# Mutating a minibinder against an archaeal rubrerythrin domain

The target is a rubrerythrin diiron-binding domain-containing protein from a Thermoprotei archaeon. Its binding site is a mostly helical surface, where leucines, a methionine and a tyrosine lie among glutamates and arginines.

Target sequence: MPHTIADILKAAIGLEKKMSEFYRKFAEVVPAHRVLLLRFSSDEIRHAEILTQLIEEAGSAILNQPAPRAVEEALSRAREDGHRLVRVVDSLRRGGRVEREVLYQVMIANEECSMEFYRALHGSLSPEGKRALLKILEEEYEHLEAARRLRTRIQGL

The binder is a three-helix miniprotein of 67 residues, so any higher residue number belongs to the target.

Starting binder: SSPLKRRLLERLLEADVPADIFRRAIEAFSDAVIRAELEGGFSRGEIDRKGARAGNRVLDAYLRRAQ

Here is the predicted structure of the unmutated complex.
């Protein structure tokens, strides 16, 4: 069943909120990076707010359009990575031990997937929506670079 | 955030590049920045310029083939 653009934006909001929760839990178990990870958590909530505003401001003509195939494919990949994200968050909630390398792998995979998802979605939005996605993409890119730097440091020591 | 990084993202989006080109351009930018940071001795501006050259090289090559 094809999604509408509205469905896609709602899915994006859910993904952003789950990433926010992931960063909060990550910050609890790796105190050395607490300030950075809590900032990333806050960024993901702000992205959810931006996307909510896009839905409120978009016209029904845009919102009711079927999503392009590329967007459907990107959503499918994001949901698959999201299952692993959910499982890691659930493990952390239960006090389970999750190796740092797994936390970085999940972080990198989901940030990469998020960027690809927003890339695919960009063309379906108004000029205002495109500007909002660019801002989100800029911040996701900062998250990805940070994750790669953190992972490189861990592997070196 | 870097204006050069934002410009690359704008160019990639405006060109509607395939997913693999988007990933490669971003990775090229990021790899060049991280390598320059590890090497040391560069200003932030020079580091960002190195990233931009690497990322835009990927995009420019794609655009030449797609034209």
């Amino acid at each position: 069943m094809p999604h509408t653009i509205a469905d896609i934006l709602k899915a994006a909001i859910g993904l952003e909120k789950k990433m926010s929760e992931f960063y909060r839990k990550f910050a609890e178990v790796v105190p050395a990076h607490r300030v950075l990870l809590l900032r990333f958590s806050s960024d993901e909530i702000r992205h959810a707010e931006i996307l909510t505003q896009l839905i409120e401001e978009a016209g029904s003509a845009i919102l009711n359009q079927p999503a392009p195939r590329a967007v459907e494919e990107a959503l499918s990949r994001a949901r698959e990575d999201g299952h692993r994200l959910v499982r890691v968050v659930d493990s952390l909630r239960r006090g389970g031990r999750v190796e740092r390398e797994v936390l970085y792998q999940v972080m990198i995979a989901n940030e990469e997937c998020s960027m690809e998802f927003y890339r695919a979605l960009h063309g379906s939005l108004s000029p205002e929506g495109k500007r909002a996605l660019l801002k989100i993409l800029e911040e996701e890119y900062e998250h990805l670079e940070a994750a790669r730097r953190l992972r490189t440091r861990i592997q070196g020591l | 955030s870097s204006p050069l990084k934002r410009r690359l993202l704008e160019r990639l989006l405006e060109a509607d590049v395939p997913a693999d080109i988007f990933r490669r351009a971003i990775e090229a930018f990021s790899d060049a920045v991280i390598r320059a940071e590890l090497e040391g001795g560069f200003s932030r501006g020079e580091i960002d310029r190195k990233g931009a050259r690497a990322g835009n090289r990927v995009l420019d090559a794609y655009l030449r083939r797609a034209q």

All structures and effects described here come from computation, with no experimental measurement. Each round mutates the best binder so far, called the reference, and is judged against it.

## Round 1: S2H

What happens when histidine replaces S2, a residue in the binder's opening loop that only grazes target E138 and E142?

The mutation is predicted to be tolerated, with no clear gain. H2 rests against E142, a contact that apparently adds little. The starting design remains the reference.

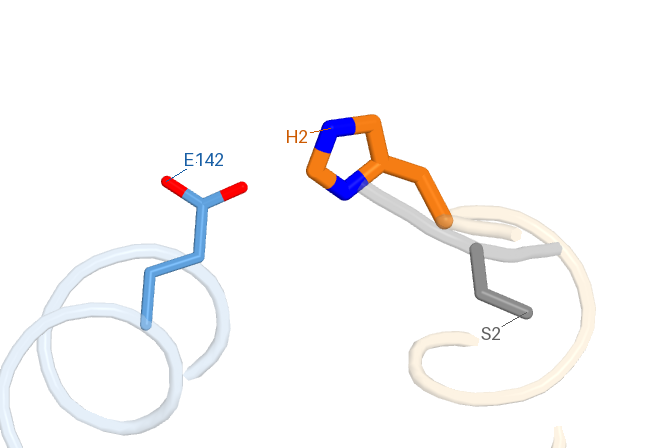
S2H beside target E142, with the old side chain in gray, the new one in orange and the target in blue. The close-ups each come from a single predicted structure, whose polar contacts are dashed; the text goes by what most predictions agree on, which may be fewer bonds.

## Round 2: I34V and E37A

On helix 2, I34 lies against target R149 and E37 forms a salt bridge with it. What does shortening both do?

The pair is predicted to destabilize the complex severely, and the model finds no reliable way to dock the binder. Losing nonpolar surface and a complementary charge together may loosen the hold on R149, but neither mutation can be blamed individually. Both are dropped.

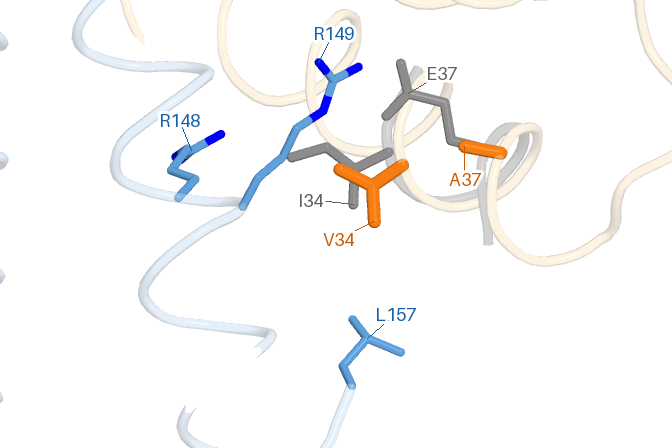
I34V and E37A near target R148, R149 and L157.

## Round 3: S1R and E10V

The binder's first residue, S1, hydrogen-bonds to target E138, while E10 on helix 1 touches L134. How do arginine and valine fare in their places?

Together they are predicted to boost binding, and this variant becomes the reference. R1 forms salt bridges with E139 and E142, and V10 keeps the L134 contact. Either could help: a positive charge suits the acidic patch, and valine is a more natural neighbor for leucine than glutamate is.

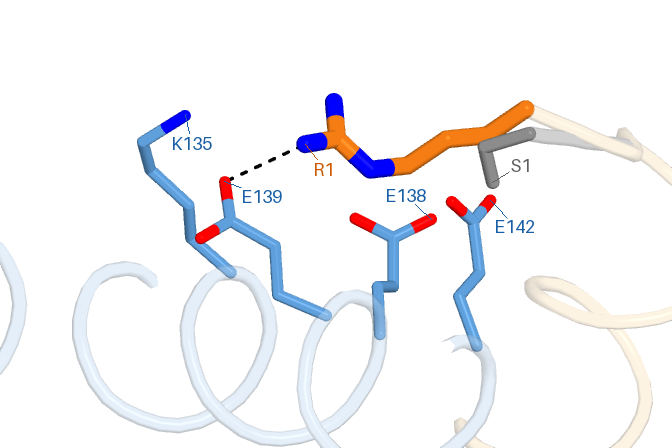
S1R with target K135, E138, E139 and E142.

## Round 4: V10E and L38A

What if V10, against target L134, returns to glutamate while L38, a helix 2 residue without a consistent target contact, becomes alanine?

This combination is expected to reduce affinity and is not kept. E10 still reaches L134, but binder I34 loses its contact with R148. A charge beside the target's leucine may be unfavorable, or trimming L38 may shift helix 2; the round cannot separate these possibilities.

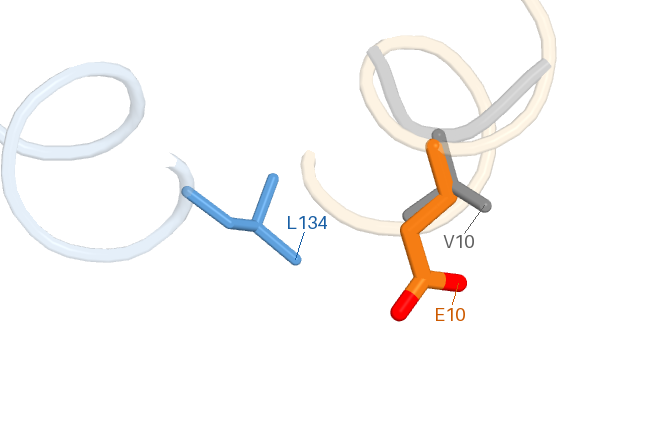
V10E next to target L134.

## Round 5: R1S

R1 pairs with target E139 and E142. What follows from restoring serine here alone?

Predicted binding is essentially unchanged, so the reference keeps R1. Serine gives up the salt bridges and sits against E142. Because this variant differs from the start only by E10V, the valine probably supplies most of the gain in round 3.

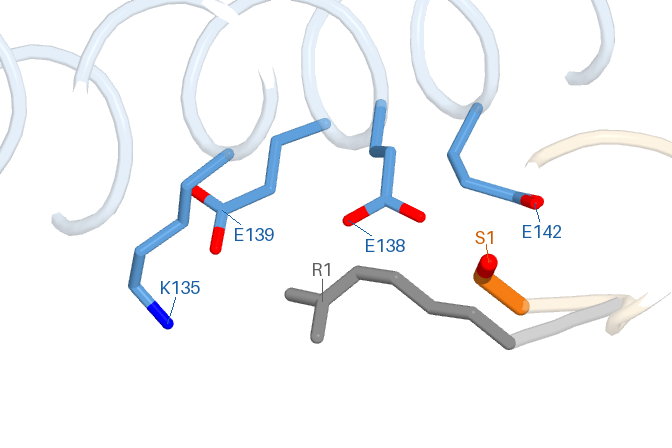
R1S with target K135, E138, E139 and E142.

## Round 6: R6I and L13I

On helix 1, R6 lies along target E138 and forms a salt bridge to it, while L13 nestles among R119, H122 and L137. How does isoleucine do at both positions?

The double mutation is predicted to diminish binding and is discarded. I6 touches E138 without pairing charges, and I13 retains only H122. The cost could come from the missing salt bridge, from a poorer fit of isoleucine, which branches nearer the backbone than leucine, or from both.

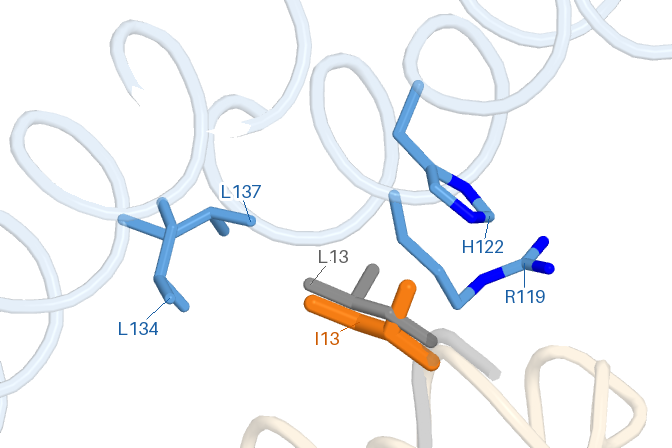
L13I among target R119, H122, L134 and L137.

## Round 7: D16Y and P18E

D16 and P18, in the loop between helices 1 and 2, just brush target R119. What comes of making them tyrosine and glutamate?

The change is predicted to be highly damaging, leaving no trustworthy bound arrangement, and the reference stands. Such faint contacts do not explain the loss. Possibly the mutations reshape the loop, where the backbone of binder V17 hydrogen-bonds to R119.

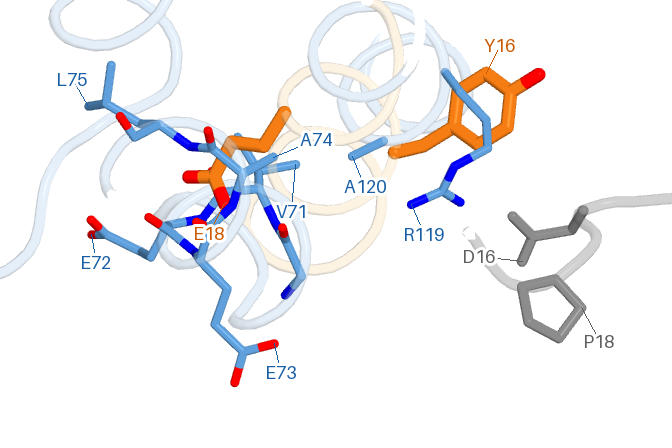
D16Y and P18E laid onto the earlier design's pose, with target A70 through L75, R119 and A120.

## Round 8: I34Y

In the reference, I34 leans on target R148 and R149. What is the effect of a tyrosine here?

I34Y is predicted to destabilize the complex, so isoleucine stays. Y34 keeps only R149, and binder F22 loses M115, although S30 gains a hydrogen bond to Y141 and R44 moves away from the like-charged R149. These scattered changes suggest that the larger ring alters how helix 2 sits.

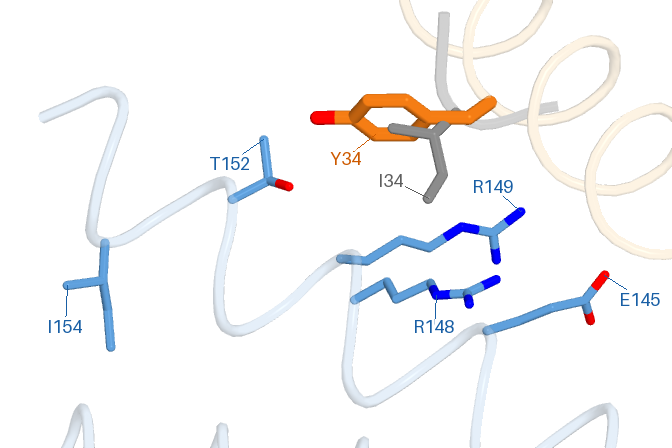
I34Y near target E145, R148, R149 and T152.

## Round 9: L13W

How does tryptophan compare with L13 in the space between target R119, H122 and L137?

It is expected to reduce affinity sharply and is set aside. W13 keeps H122 and L137 and reaches K130, L133 and L134, but leaves R119. Binder F22 and I34 gain contacts, while V10 loses L134 and I26 loses its backbone hydrogen bond to Y141. The bulky ring probably displaces its neighbors, so touching more of the target need not mean fitting it better.

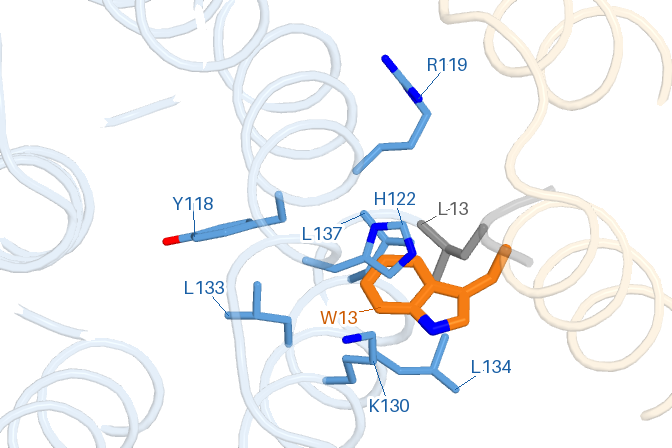
L13W among target R119, H122, K130, L133, L134 and L137.

## Round 10: K5Y

K5, on helix 1, runs alongside target Y141 and forms a salt bridge with E145. What does tyrosine do in this spot?

The swap is predicted to diminish binding greatly, and the reference is unchanged. Y5 still meets Y141, but the salt bridge disappears, as do the L9 contact and I26 backbone hydrogen bond to Y141. Those losses may not be the cause; a long, rigid ring may simply fit poorly here.

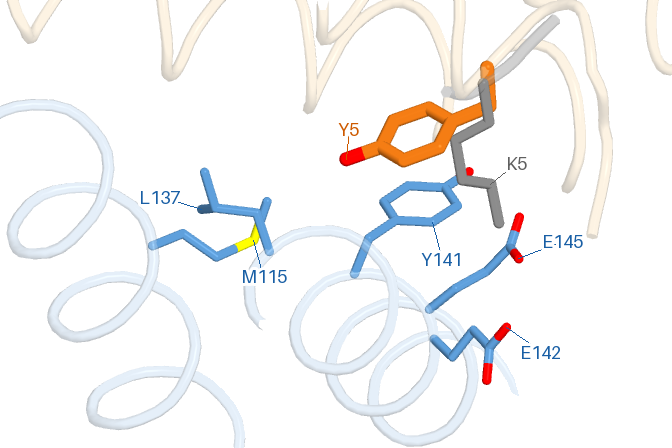
K5Y with target M115, L137, Y141, E142 and E145.

## Round 11: A66R

A66 sits near the end of helix 3, with no lasting contact to the target. What happens when it becomes arginine?

A66R is predicted to be advantageous and joins the reference. R66 makes no regular target contact either, so the contacts offer no explanation. An effect on the helix or on overall charge is possible but speculative.

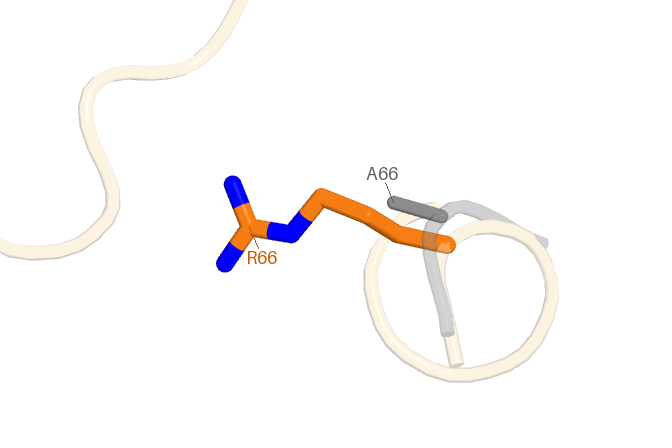
A66R, with no target residue close enough to be drawn.

## Round 12: K5I

K5 still lies against target Y141 and pairs with E145. What does isoleucine do in this spot?

This mutation is predicted to stabilize the complex and is carried forward. I5 packs against Y141. Binder S30 trades its hydrogen bond to E145 for one to R148, and gains packing and a backbone hydrogen bond with Y141.

The salt bridge and the L9 and I26 interactions lost with K5Y vanish here too, so they cannot alone explain that result. More likely, a compact nonpolar side chain suits the space beside Y141 and lets helix 2 settle.

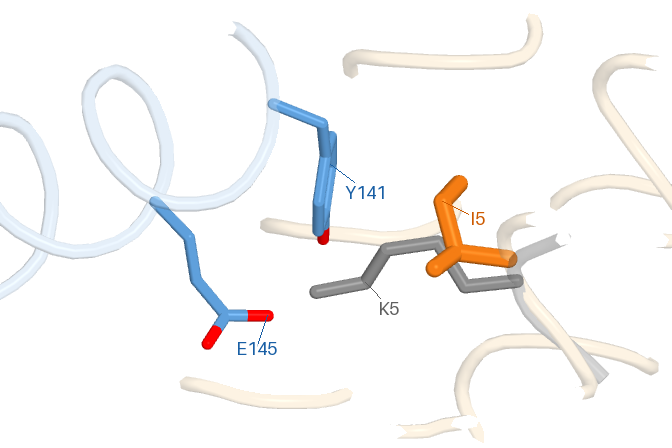
K5I beside target Y141 and E145.

## Round 13: F29K

F29 reaches target Y141 from helix 2. How does the complex respond to lysine in its place?

F29K is predicted to be severely damaging, with no dependable placement of the binder, so phenylalanine is retained. Lysine presumably removes aromatic packing and puts a charge where water has limited access.

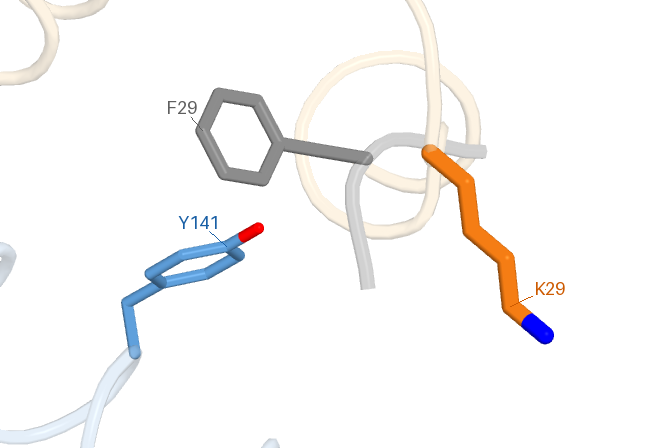
F29K next to target Y141.

## Round 14: R1S and D48E

R1 now forms a salt bridge with target E142, while D48 on helix 3 has no persistent target partner. What if they become serine and glutamate?

The pair is predicted to be neutral and is not adopted. S1 hydrogen-bonds to E138 and meets E142 through packing and a backbone hydrogen bond, perhaps offsetting the lost charge pair. E48 stays off the interface. Binder L9 and L38 lose touch with L134 and L157, respectively, at no evident cost.

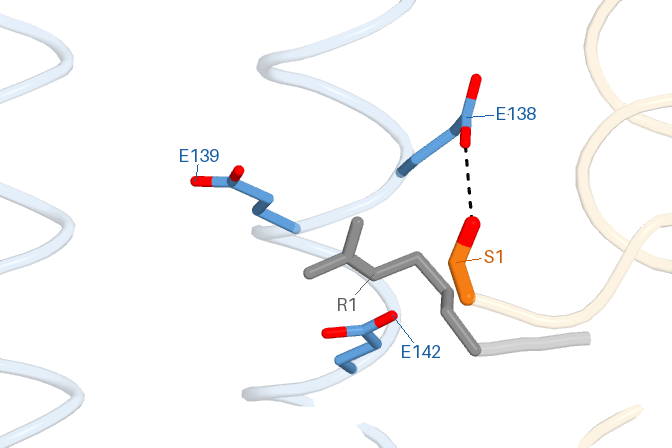
R1S with target E138, E139 and E142.

## Round 15: P18D

The loop residue P18 only skims target R119. What does aspartate change?

Expected affinity hardly moves, and the reference keeps proline. D18 has equally little contact with R119, and binder D31 loses a salt bridge to R148. Proline thus seems dispensable, pointing to D16Y, the particular choice of glutamate, or their combination as the trouble in round 7.

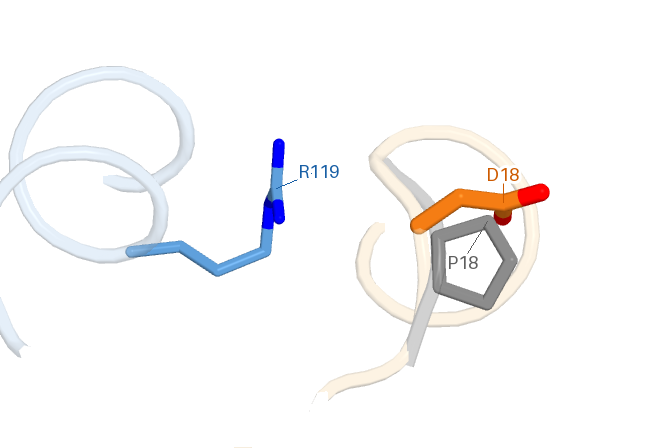
P18D near target R119.

## Round 16: E37H

E37 forms a salt bridge with target R149 but also sits near the like-charged E145. How does histidine compare?

It is predicted to be tolerated without improving on the reference, which keeps E37. H37 lies against R149 and hydrogen-bonds to it. Binder V33 and L38 gain contacts, while L9 loses L134 and S30 loses its backbone bond to Y141. Relief from repulsion may balance the lost salt bridge.

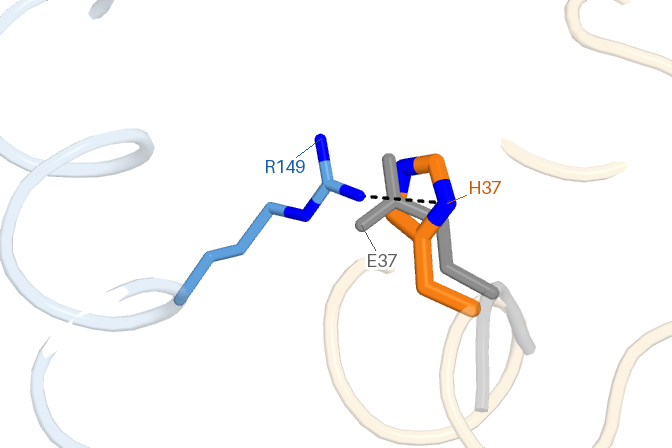
E37H beside target R149.

## Round 17: E37D

What if E37, paired with target R149 and close to E145, keeps its charge on a shorter side chain?

Modelled binding stays about level, so the reference holds. D37 preserves the salt bridge and no longer lies close to E145, though the S30 backbone bond to Y141 and the L38 contact with L157 are lost. The exact reach of the acid appears unimportant.

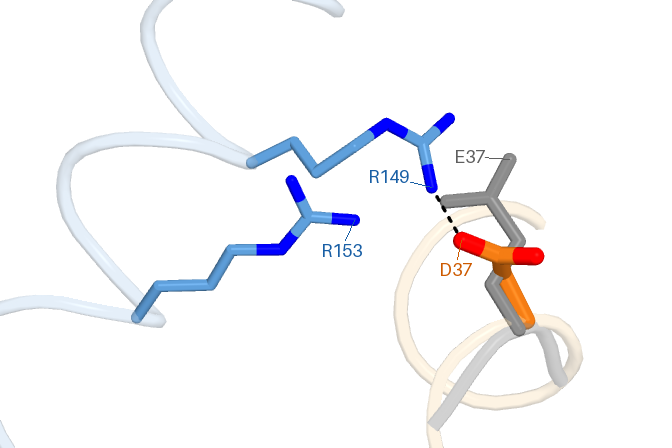
E37D with target R149 and R153.

## Round 18: E37W

What is the result of exchanging E37, and its salt bridge to target R149, for a large, uncharged tryptophan?

This too is predicted to be tolerated, with no gain to carry forward. W37 rests on R149 and binder V33 picks up E145, while the same S30 and L38 contacts lapse as with aspartate. The position seems roomy, and packing against the arginine can apparently stand in for charge pairing.

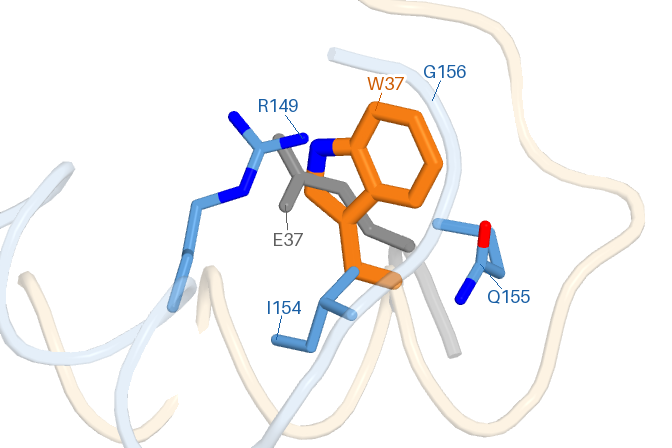
E37W near target R149, I154, Q155 and G156.

## Round 19: R23Q

R23, early in helix 2, forms a salt bridge with target E116. What happens with neutral glutamine?

Little change in affinity is expected, and R23 stays. Q23 only grazes E112. The L9 contact with L134 and the D31 salt bridge to R148 disappear, but binder E27 also moves away from the like-charged E112, which may compensate.

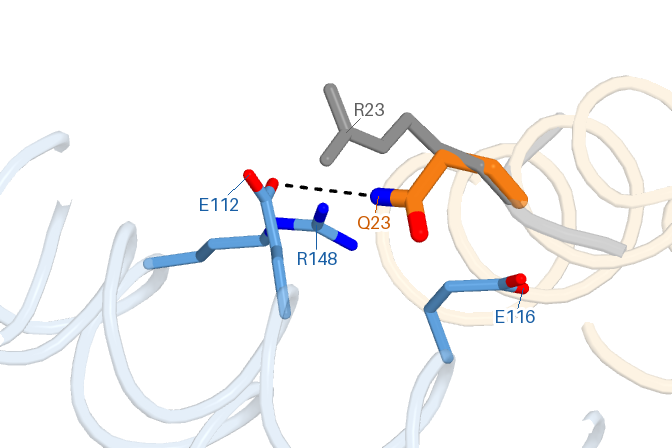
R23Q with target E112, E116 and R148.

## The final design: S1R, K5I, E10V and A66R

The best design is the reference established in round 12. Together, its mutations are expected to enhance affinity greatly over the start, and its interface is modelled with confidence.

Final binder: RSPLIRRLLVRLLEADVPADIFRRAIEAFSDAVIRAELEGGFSRGEIDRKGARAGNRVLDAYLRRRQ

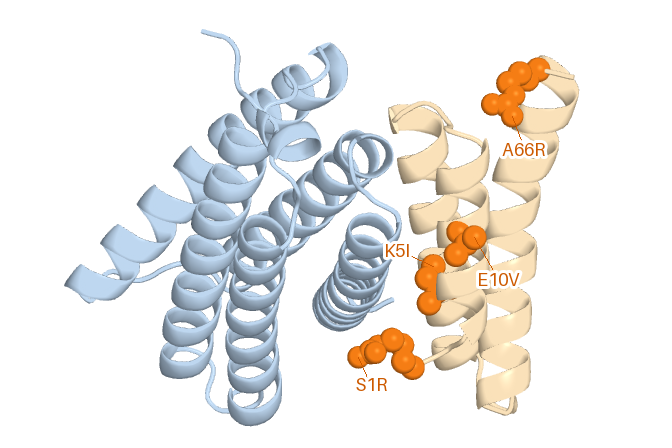
The final complex, with the target in pale blue, the binder in pale orange and the side chains that differ from the start as orange spheres.

## What this target wants from a binder

The predictions favor well-fitted nonpolar side chains along binder helices 1 and 2. Target Y141 is central, surrounded by binder I5, I26, F29 and S30. Isoleucine is preferred to lysine or tyrosine at position 5, and phenylalanine to lysine at 29. Nearby, L9 and V10 cover target L134, L13 fits among R119, H122 and L137, and F22 meets M115. At position 34, isoleucine is the favored partner for R148 and R149.

Several salt bridges look negotiable. Position 1 accepts serine, 23 accepts glutamine, and 37 accepts histidine, aspartate or tryptophan, all of which still contact R149. R6, which pairs with E138, is prudent to keep, although its contribution is never isolated. Arginine at 66 is favored for reasons the contacts do not reveal.

The predictions argue against bulky aromatics at 5, 13 and 34, a positive charge at 29, shrinking 34 and 37 together, and combining D16Y with P18E. On this surface, the shape of the packed side chains appears to matter more than the length of the contact list.